# Side-chain swaps in a minibinder against a DUF1573 protein

The target is a DUF1573 domain-containing protein from Sphingobacteriaceae.

Target sequence: MKINKLAFAGILSMACLVSACGNGTKTNVAKAAQGDSVAGDTTQQKGQEALGKIEFEETAFDFGQVKEGEVVQHTFTFTNVGEAPVILSEVNASCGCTTPHYSKSPVLPGKKGEVKVAFDSKGQVGKQQKIVTVMSNATNGISTVQLRGEVQKAN

Starting binder: DYYFEYYLKKSKGARAFLQFYNFLINYNGGSMTEEEFLNHPNSDFRGLMKILIRLYRKNRSLFERFAREAARYYGYSEEEFLKDLEEFIEELQ

Predicted complex (target, then binder):
Amino acid sequence: MKINKLAFAGILSMACLVSACGNGTKTNVAKAAQGDSVAGDTTQQKGQEALGKIEFEETAFDFGQVKEGEVVQHTFTFTNVGEAPVILSEVNASCGCTTPHYSKSPVLPGKKGEVKVAFDSKGQVGKQQKIVTVMSNATNGISTVQLRGEVQKAN
Amino acid sequence: DYYFEYYLKKSKGARAFLQFYNFLINYNGGSMTEEEFLNHPNSDFRGLMKILIRLYRKNRSLFERFAREAARYYGYSEEEFLKDLEEFIEELQ
């Protein structure tokens, strides 16, 4: 609703929109804003808070078939592909059948973190989909990963 | 014992909830259709509802940001989608 704030703050600060002569001198493929303001402030606009960004190597793991009573374990690895440290604040599973373990220390830009998930299949016969929700200070502050598979009744 | 499919047919809020979680699943490059999500086994729907309520209660701004992103992803009005989600959460208490 406060559209005015967002758009107007950016405009009021600089009036000069964007983009720039800087690195874009090569080709217009970089969308260099050539017809732009002379005061190339668009390239010098700073003051933004740097944020991390989580990128998981995989978001779903298929454990195939297991027998009831087995514990399925899997580690979801992510990389911080953003510009600031990532801190995981909460990791919650859709089922109380396990508590995930996750990277507690800040994950620096370019570094990897982990979400380890253990699913206890006792009492869980049938097709399973366990969704784990990962909350953080990253720009994609809510992420999900999941285990999928089937639990067979024990012989 | 779960009314998941029943809720989808009866309320905008339940539909919005499902779409919001489906968006969150797909946001990281996951791929899940609504039909796949609806076939979720037994008690996991309650767990997802608890997570959504926790997010709404503990971090309203993050909830709203992602709900708006979900609305844009599906081509809905951001305000109507948010309202539908909030009404659903209030119904669940």

All structures and binding outcomes here come from computer prediction, not from experiments.

## The patch around target Ile142

Step 1 is Lys58Asn/Leu62Thr/Phe66Ser. In the starting binder, our first template, Lys58 forms a salt bridge with target Glu90, Leu62 packs against target Gly141 and Ile142, and Phe66 covers both plus Asn140. Predicted binding is about the same, so the template stays. The salt bridge goes, but in a shifted pose the binder's Ser66 and Arg65 find new hydrogen bonds to the target backbone, perhaps offsetting the losses.

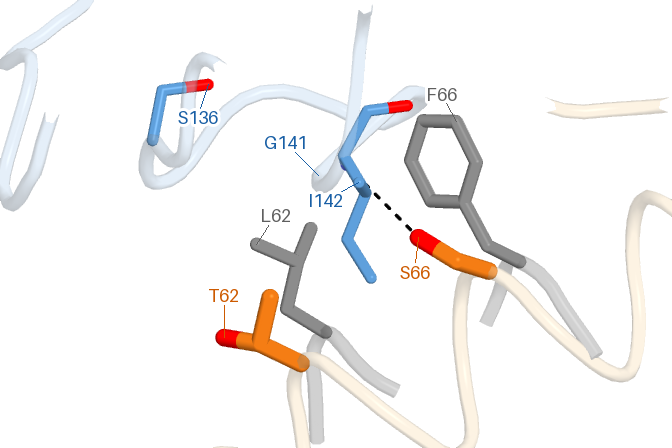
Phe66Ser and Leu62Thr near target Ser136, Gly141 and Ile142, with old side chains gray, new ones orange and target residues blue. The close-ups each come from a single predicted structure, whose polar contacts are dashed; a bond that most other predictions lack is treated as absent in the text.

## Helices 3 and 4 and the loop at binder position 30

Step 2 tries Glu36Asp/His40Leu/Ser43Glu. Glu36 only grazes target Gln129, His40 hydrogen-bonds and packs with it, and Ser43 has no steady partner. Predicted binding is much stronger, and this becomes the template. Asp36 pairs with target Lys127, Leu40 packs on target Ile131, and Glu43 lies against target Cys95. The added charge pair and hydrophobic contact could both help, though no swap is tested alone.

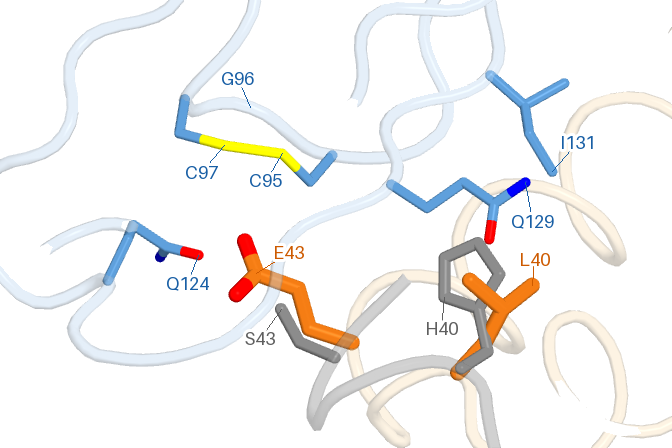
His40Leu and Ser43Glu near target Cys95, Gln124, Gln129 and Ile131.

Step 3 combines Gly29Thr/Leu48Tyr/Arg65Thr. Gly29's backbone hydrogen-bonds to target Thr59, Leu48 sits on target Ser94 and Ile131, and Arg65 bonds to the backbone of target Thr139. The variant is dropped, with far weaker predicted binding. No reliable pose emerges. Tyrosine may be too bulky and polar for the leucine's place, but the other swaps could also contribute.

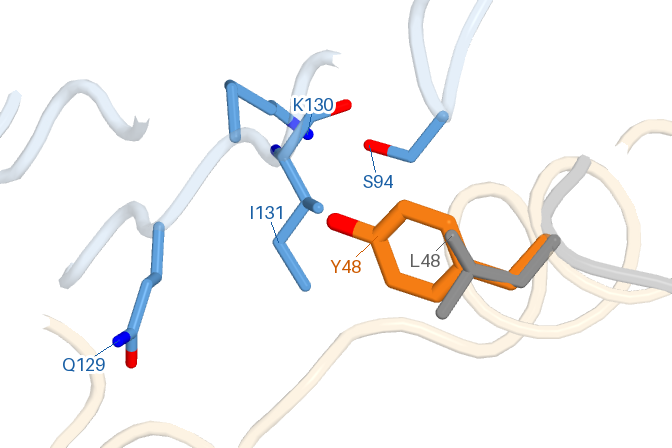
Leu48Tyr overlaid on the template's pose, near target Ser94, Lys130 and Ile131.

Step 4 is Tyr27Ile/Asp44Glu/Arg54Ser. Tyr27 has no steady contact in this template, Asp44 hydrogen-bonds to target Ser94 and pairs with target Lys130, and Arg54 pairs with target Glu90. Predicted binding is much weaker, so the template stands. The binder cannot be placed with confidence. Glutamate keeps the charge but may overshoot Asp44's partners, while serine cannot replace Arg54's salt bridge.

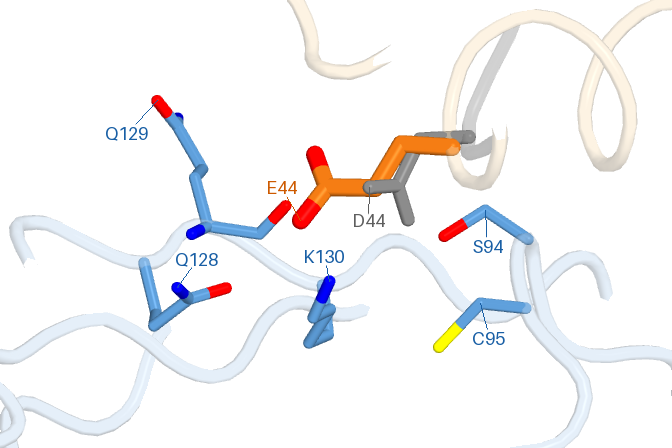
Asp44Glu overlaid on the template's pose, near target Ser94 and Lys130.

Step 5 makes a single swap, Gly30Ala, at a loop residue that just brushes target Thr59, Gln146 and Arg148. Predicted binding is stronger, giving a new template. The pose shifts, and Ala30 packs against target Thr59, Ala60 and Gln146, with a backbone hydrogen bond to Gln146. The methyl group probably fills a small gap and steadies the loop, outweighing contacts lost at binder positions 28 and 29.

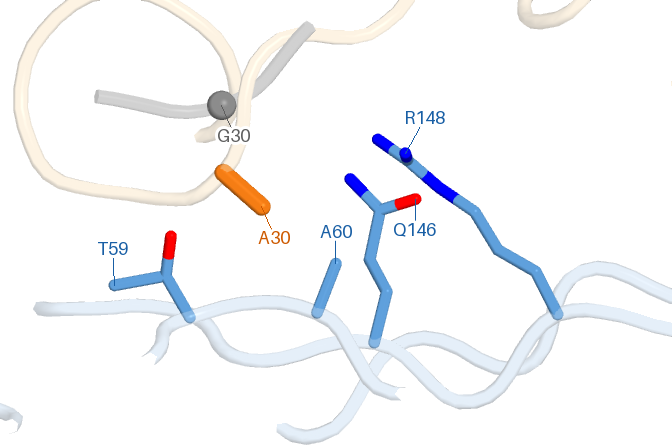
Gly30Ala among target Thr59, Ala60, Gln146 and Arg148.

Step 6 tests Ala30Tyr/Asp36Gly/Leu40Trp. Ala30 holds the contacts just described, Asp36 engages target Lys127 and Gln129, and Leu40 touches target Ile131. Predicted binding comes out far weaker, and nothing is kept. Trp40 still reaches Ile131, but Gly36 has no partner. Tyr30 leaves Thr59 and Ala60 for target Arg148, which loses its backbone bond with binder Ser31. A displaced loop and the missing salt bridge are both plausible causes.

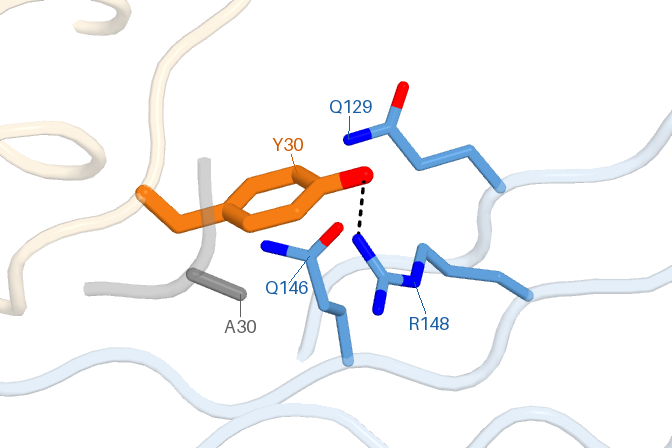
Ala30Tyr near target Gln129, Gln146 and Arg148.

Step 7 is Ala30Asn/Ser31Asp/Leu55Tyr. Next to Ala30 and its patch at target Thr59, Ser31 bonds through its backbone to target Arg148, while Leu55 packs on target Met135 and Ile142. With predicted binding much weaker, the template is unchanged. Asp31 gains a salt bridge to Arg148, and Tyr55 keeps the leucine's partners. However, Asn30 only hydrogen-bonds to target Gln146, and binder Ile25 and Leu62 lose hydrophobic contacts as the pose moves. The new charge pair apparently cannot repay the lost packing.

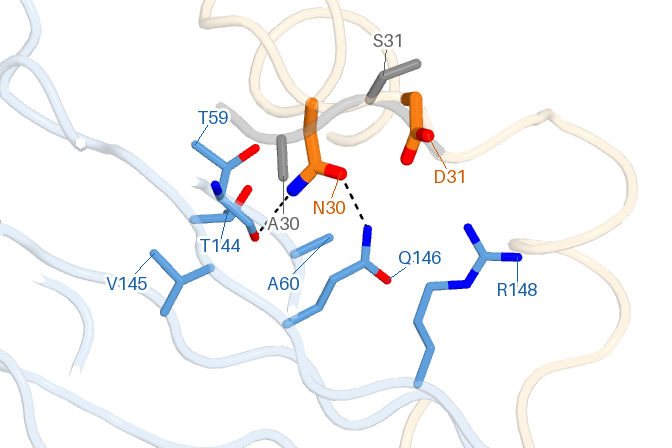
Ala30Asn and Ser31Asp near target Thr59, Ala60, Gln146 and Arg148.

## The contacts at target Ile131 and Ile142

Step 8, Leu48Lys, replaces only the leucine resting on target Ser94 and Ile131. Predicted binding is far weaker, and the swap is discarded. There is no dependable pose to inspect. Lysine would bring a charge onto a nonpolar contact, close to the target's own positive Lys130, so this position likely needs a hydrophobic side chain.

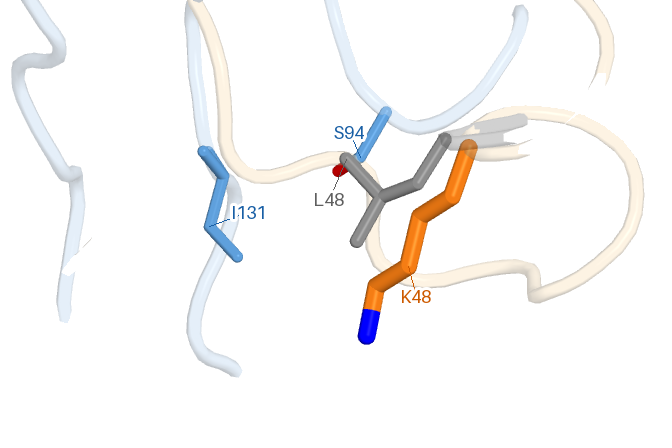
Leu48Lys overlaid on the template's pose, beside target Ser94 and Ile131.

Step 9 is Leu62Phe, where the leucine contacts target Gly141 and Ile142. Predicted binding is weaker, so leucine stays. Phenylalanine touches the same two residues, but the pose shifts. Since the smaller threonine was tolerated within step 1, the ring may simply be too large.

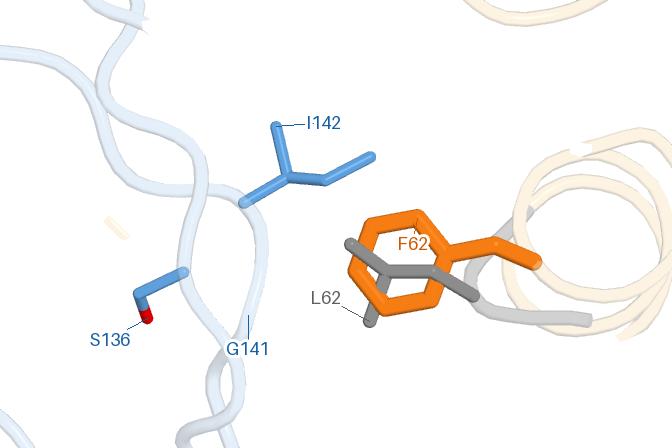
Leu62Phe near target Ser136, Gly141 and Ile142.

## Helix 2, its following loop and the periphery

Step 10 brings Leu18Tyr/Ala30Asn/Glu34Tyr. Leu18 has no steady contact, Ala30 packs on target Thr59, Ala60 and Gln146, and Glu34 touches target Leu12 and Ser13, outside the main site. The prediction is for much weaker binding, and the variant is set aside. Neither tyrosine finds a partner. Asn30 hydrogen-bonds to target Thr59 and Arg148 but loses alanine's packing, and binder Ser31 lets go of Arg148. The echo of step 7 suggests that asparagine fits this loop poorly.

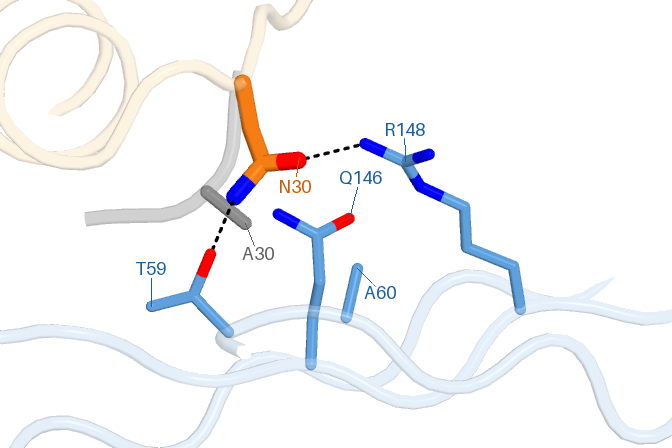
Ala30Asn among target Thr59, Ala60, Gln146 and Arg148.

Step 11 is Ser11Gly/Tyr27His/Lys83Glu, at three positions without steady target contacts. Predicted binding is stronger, and all three swaps enter the template. The new residues make no steady contacts either, so the interface does not explain the gain.

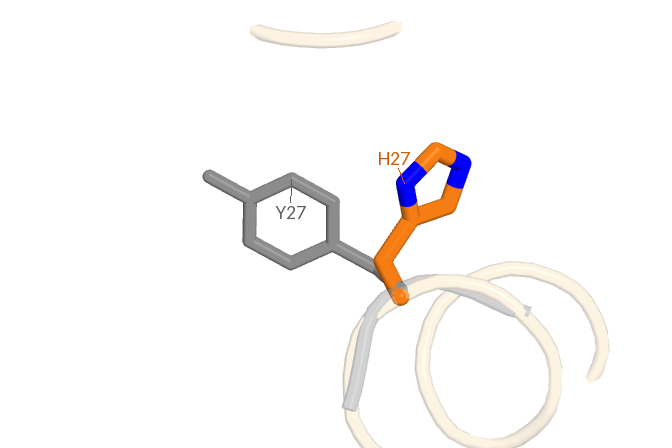
Tyr27His, with no target residue near enough to draw.

## The polar contacts along the target's strands

Step 12 applies Asp44Asn/Leu48Asn/Arg54Val. Asp44 engages target Ser94 and Lys130, Leu48 packs on target Ser94 and Ile131, and Arg54 pairs with target Glu90. Predicted binding is far weaker, leaving the template as it was. No trustworthy pose results. The swaps remove the charges behind two salt bridges and make a hydrophobic contact polar, and any of these could be responsible.

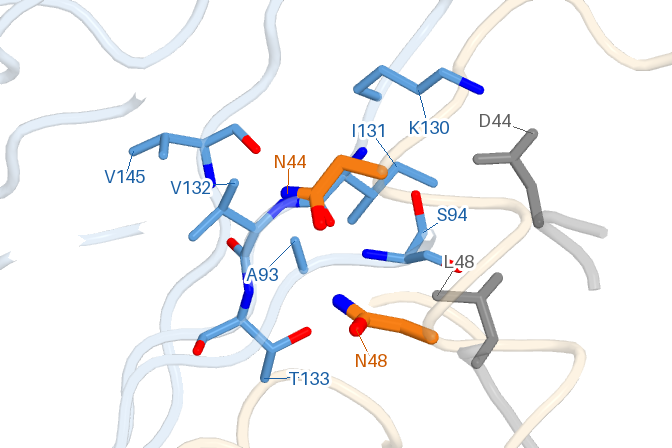
Asp44Asn and Leu48Asn overlaid on the template's pose, near target Ser94, Lys130 and Ile131.

Step 13 is Tyr21Phe/Glu69Lys/Leu85Met. Only Tyr21 has a steady contact, a hydrogen bond to target Thr133. Predicted binding is essentially level, and the template is retained. Phe21 lacks the hydroxyl for that bond, and Lys69 only grazes target Thr139. Binder Ala30 also loses contacts, while binder Leu24 and Gly29 gain backbone hydrogen bonds that may compensate. The Thr133 bond seems dispensable in this combination.

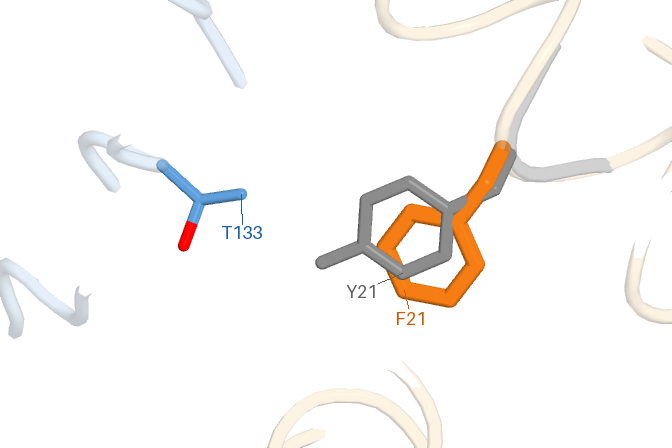
Tyr21Phe beside target Thr133.

## The outer helices and the interface rim

Step 14 tries Glu5Lys/Glu69Lys/Phe81Tyr, all at residues with no steady hold on the target. Predicted binding is much weaker, and the swaps are left behind. The new side chains make no steady contacts, though the pose shifts and binder Ala30 leaves target Ala60. The contacts do little to explain so large a loss, and altered charge or internal packing is only a guess.

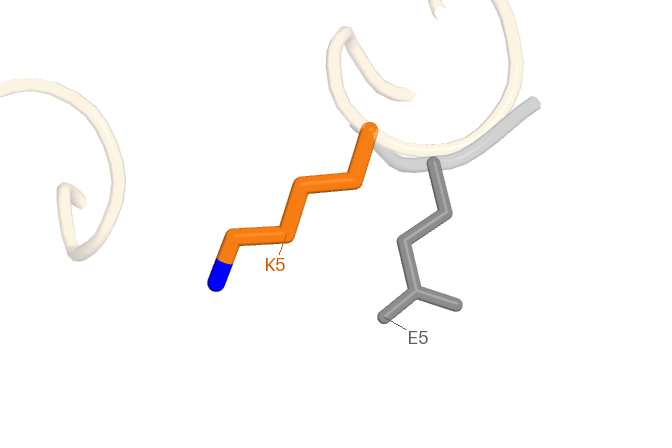
Glu5Lys, with no target residue within drawing range.

Step 15 is Ala30Asp/Met32Tyr/Tyr74Ser. Ala30 packs on target Thr59 and Ala60, Met32 lies on target Gln129 and Ile131, and Tyr74 has no steady partner. The template stays, since predicted binding is far weaker. Asp30 forms a salt bridge with target Arg148, and Tyr32 hydrogen-bonds to Gln129. Yet Ile131 loses contact with binder positions 25 and 32, and the backbone bond between binder Asn28 and target Thr144 breaks. Again, polar gains seem not to cover what is lost.

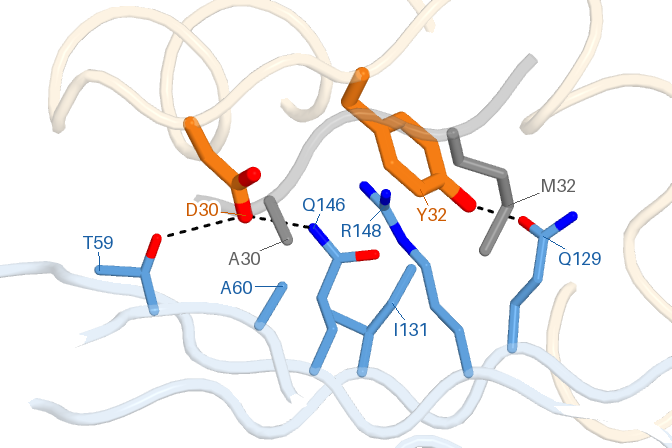
Ala30Asp and Met32Tyr near target Thr59, Gln129, Ile131 and Arg148.

Step 16 isolates Phe81Tyr, a helix 6 position with no steady target contact. Predicted binding is weaker, so phenylalanine remains. Tyr81 finds no partner, but the pose shifts, perhaps because the hydroxyl disturbs the binder's own packing. This could account for part of step 14's larger loss.

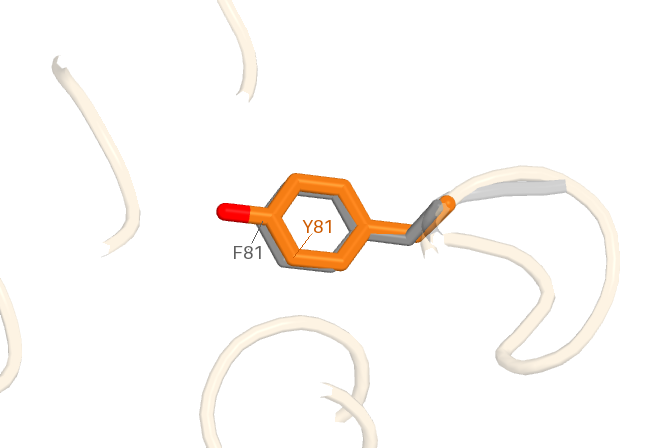
Phe81Tyr, with no target residue close enough to show.

Step 17 is Asn42Asp, at a helix 4 residue without a steady partner. Predicted binding is practically unchanged, and the swap is not adopted. Asp42 also makes no steady contact, which probably explains why its charge matters little.

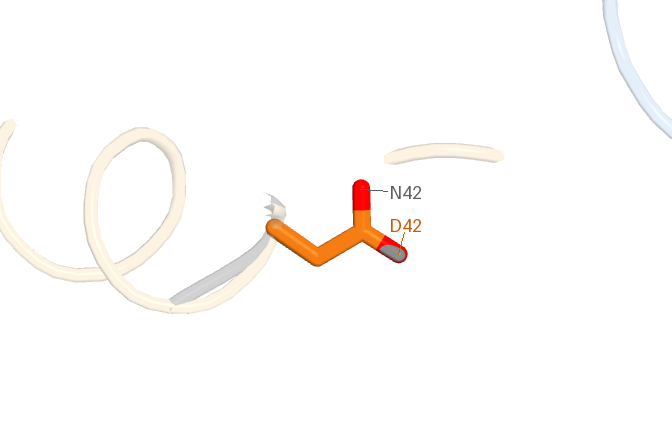
Asn42Asp, with no target residue near enough to appear.

## What the target wants from a binder

The best design is the template from step 11, carrying Ser11Gly/Tyr27His/Gly30Ala/Glu36Asp/His40Leu/Ser43Glu/Lys83Glu. Its modelled interface is confident, and its predicted binding is much stronger than the starting binder's.

Final binder: DYYFEYYLKKGKGARAFLQFYNFLINHNGASMTEEDFLNLPNEDFRGLMKILIRLYRKNRSLFERFAREAARYYGYSEEEFLEDLEEFIEELQ

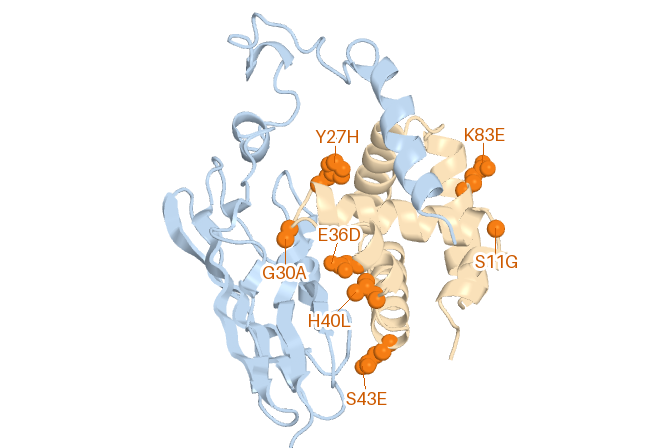
The final complex, with the target pale blue, the binder pale orange and side chains that differ from the start as orange spheres.

The predictions favor hydrophobic cover over two patches. Binder Ile25, Met32 and Leu48 surround target Ile131, with the clearest evidence for keeping Leu48. Binder Leu24, Leu55, Leu62 and Phe66 meet target Ile142, where position 62 prefers leucine to phenylalanine, though smaller residues at 62 and 66 were tolerated together.

Around these patches, the favored design pairs binder Asp36 with target Lys127, binder Asp44 with target Lys130, and binder Arg54 with target Glu90. These were only changed in combinations, so their individual worth is uncertain. The binder's loop from Asn28 to Ser31 grips the target through backbone hydrogen bonds, and alanine at 30 does better than glycine.

The predictions argue against lysine at binder position 48 and tyrosine at 81. Every combination with a larger or polar residue at 30 also fared badly, so avoid chasing target Arg148 at the cost of the loop's close packing.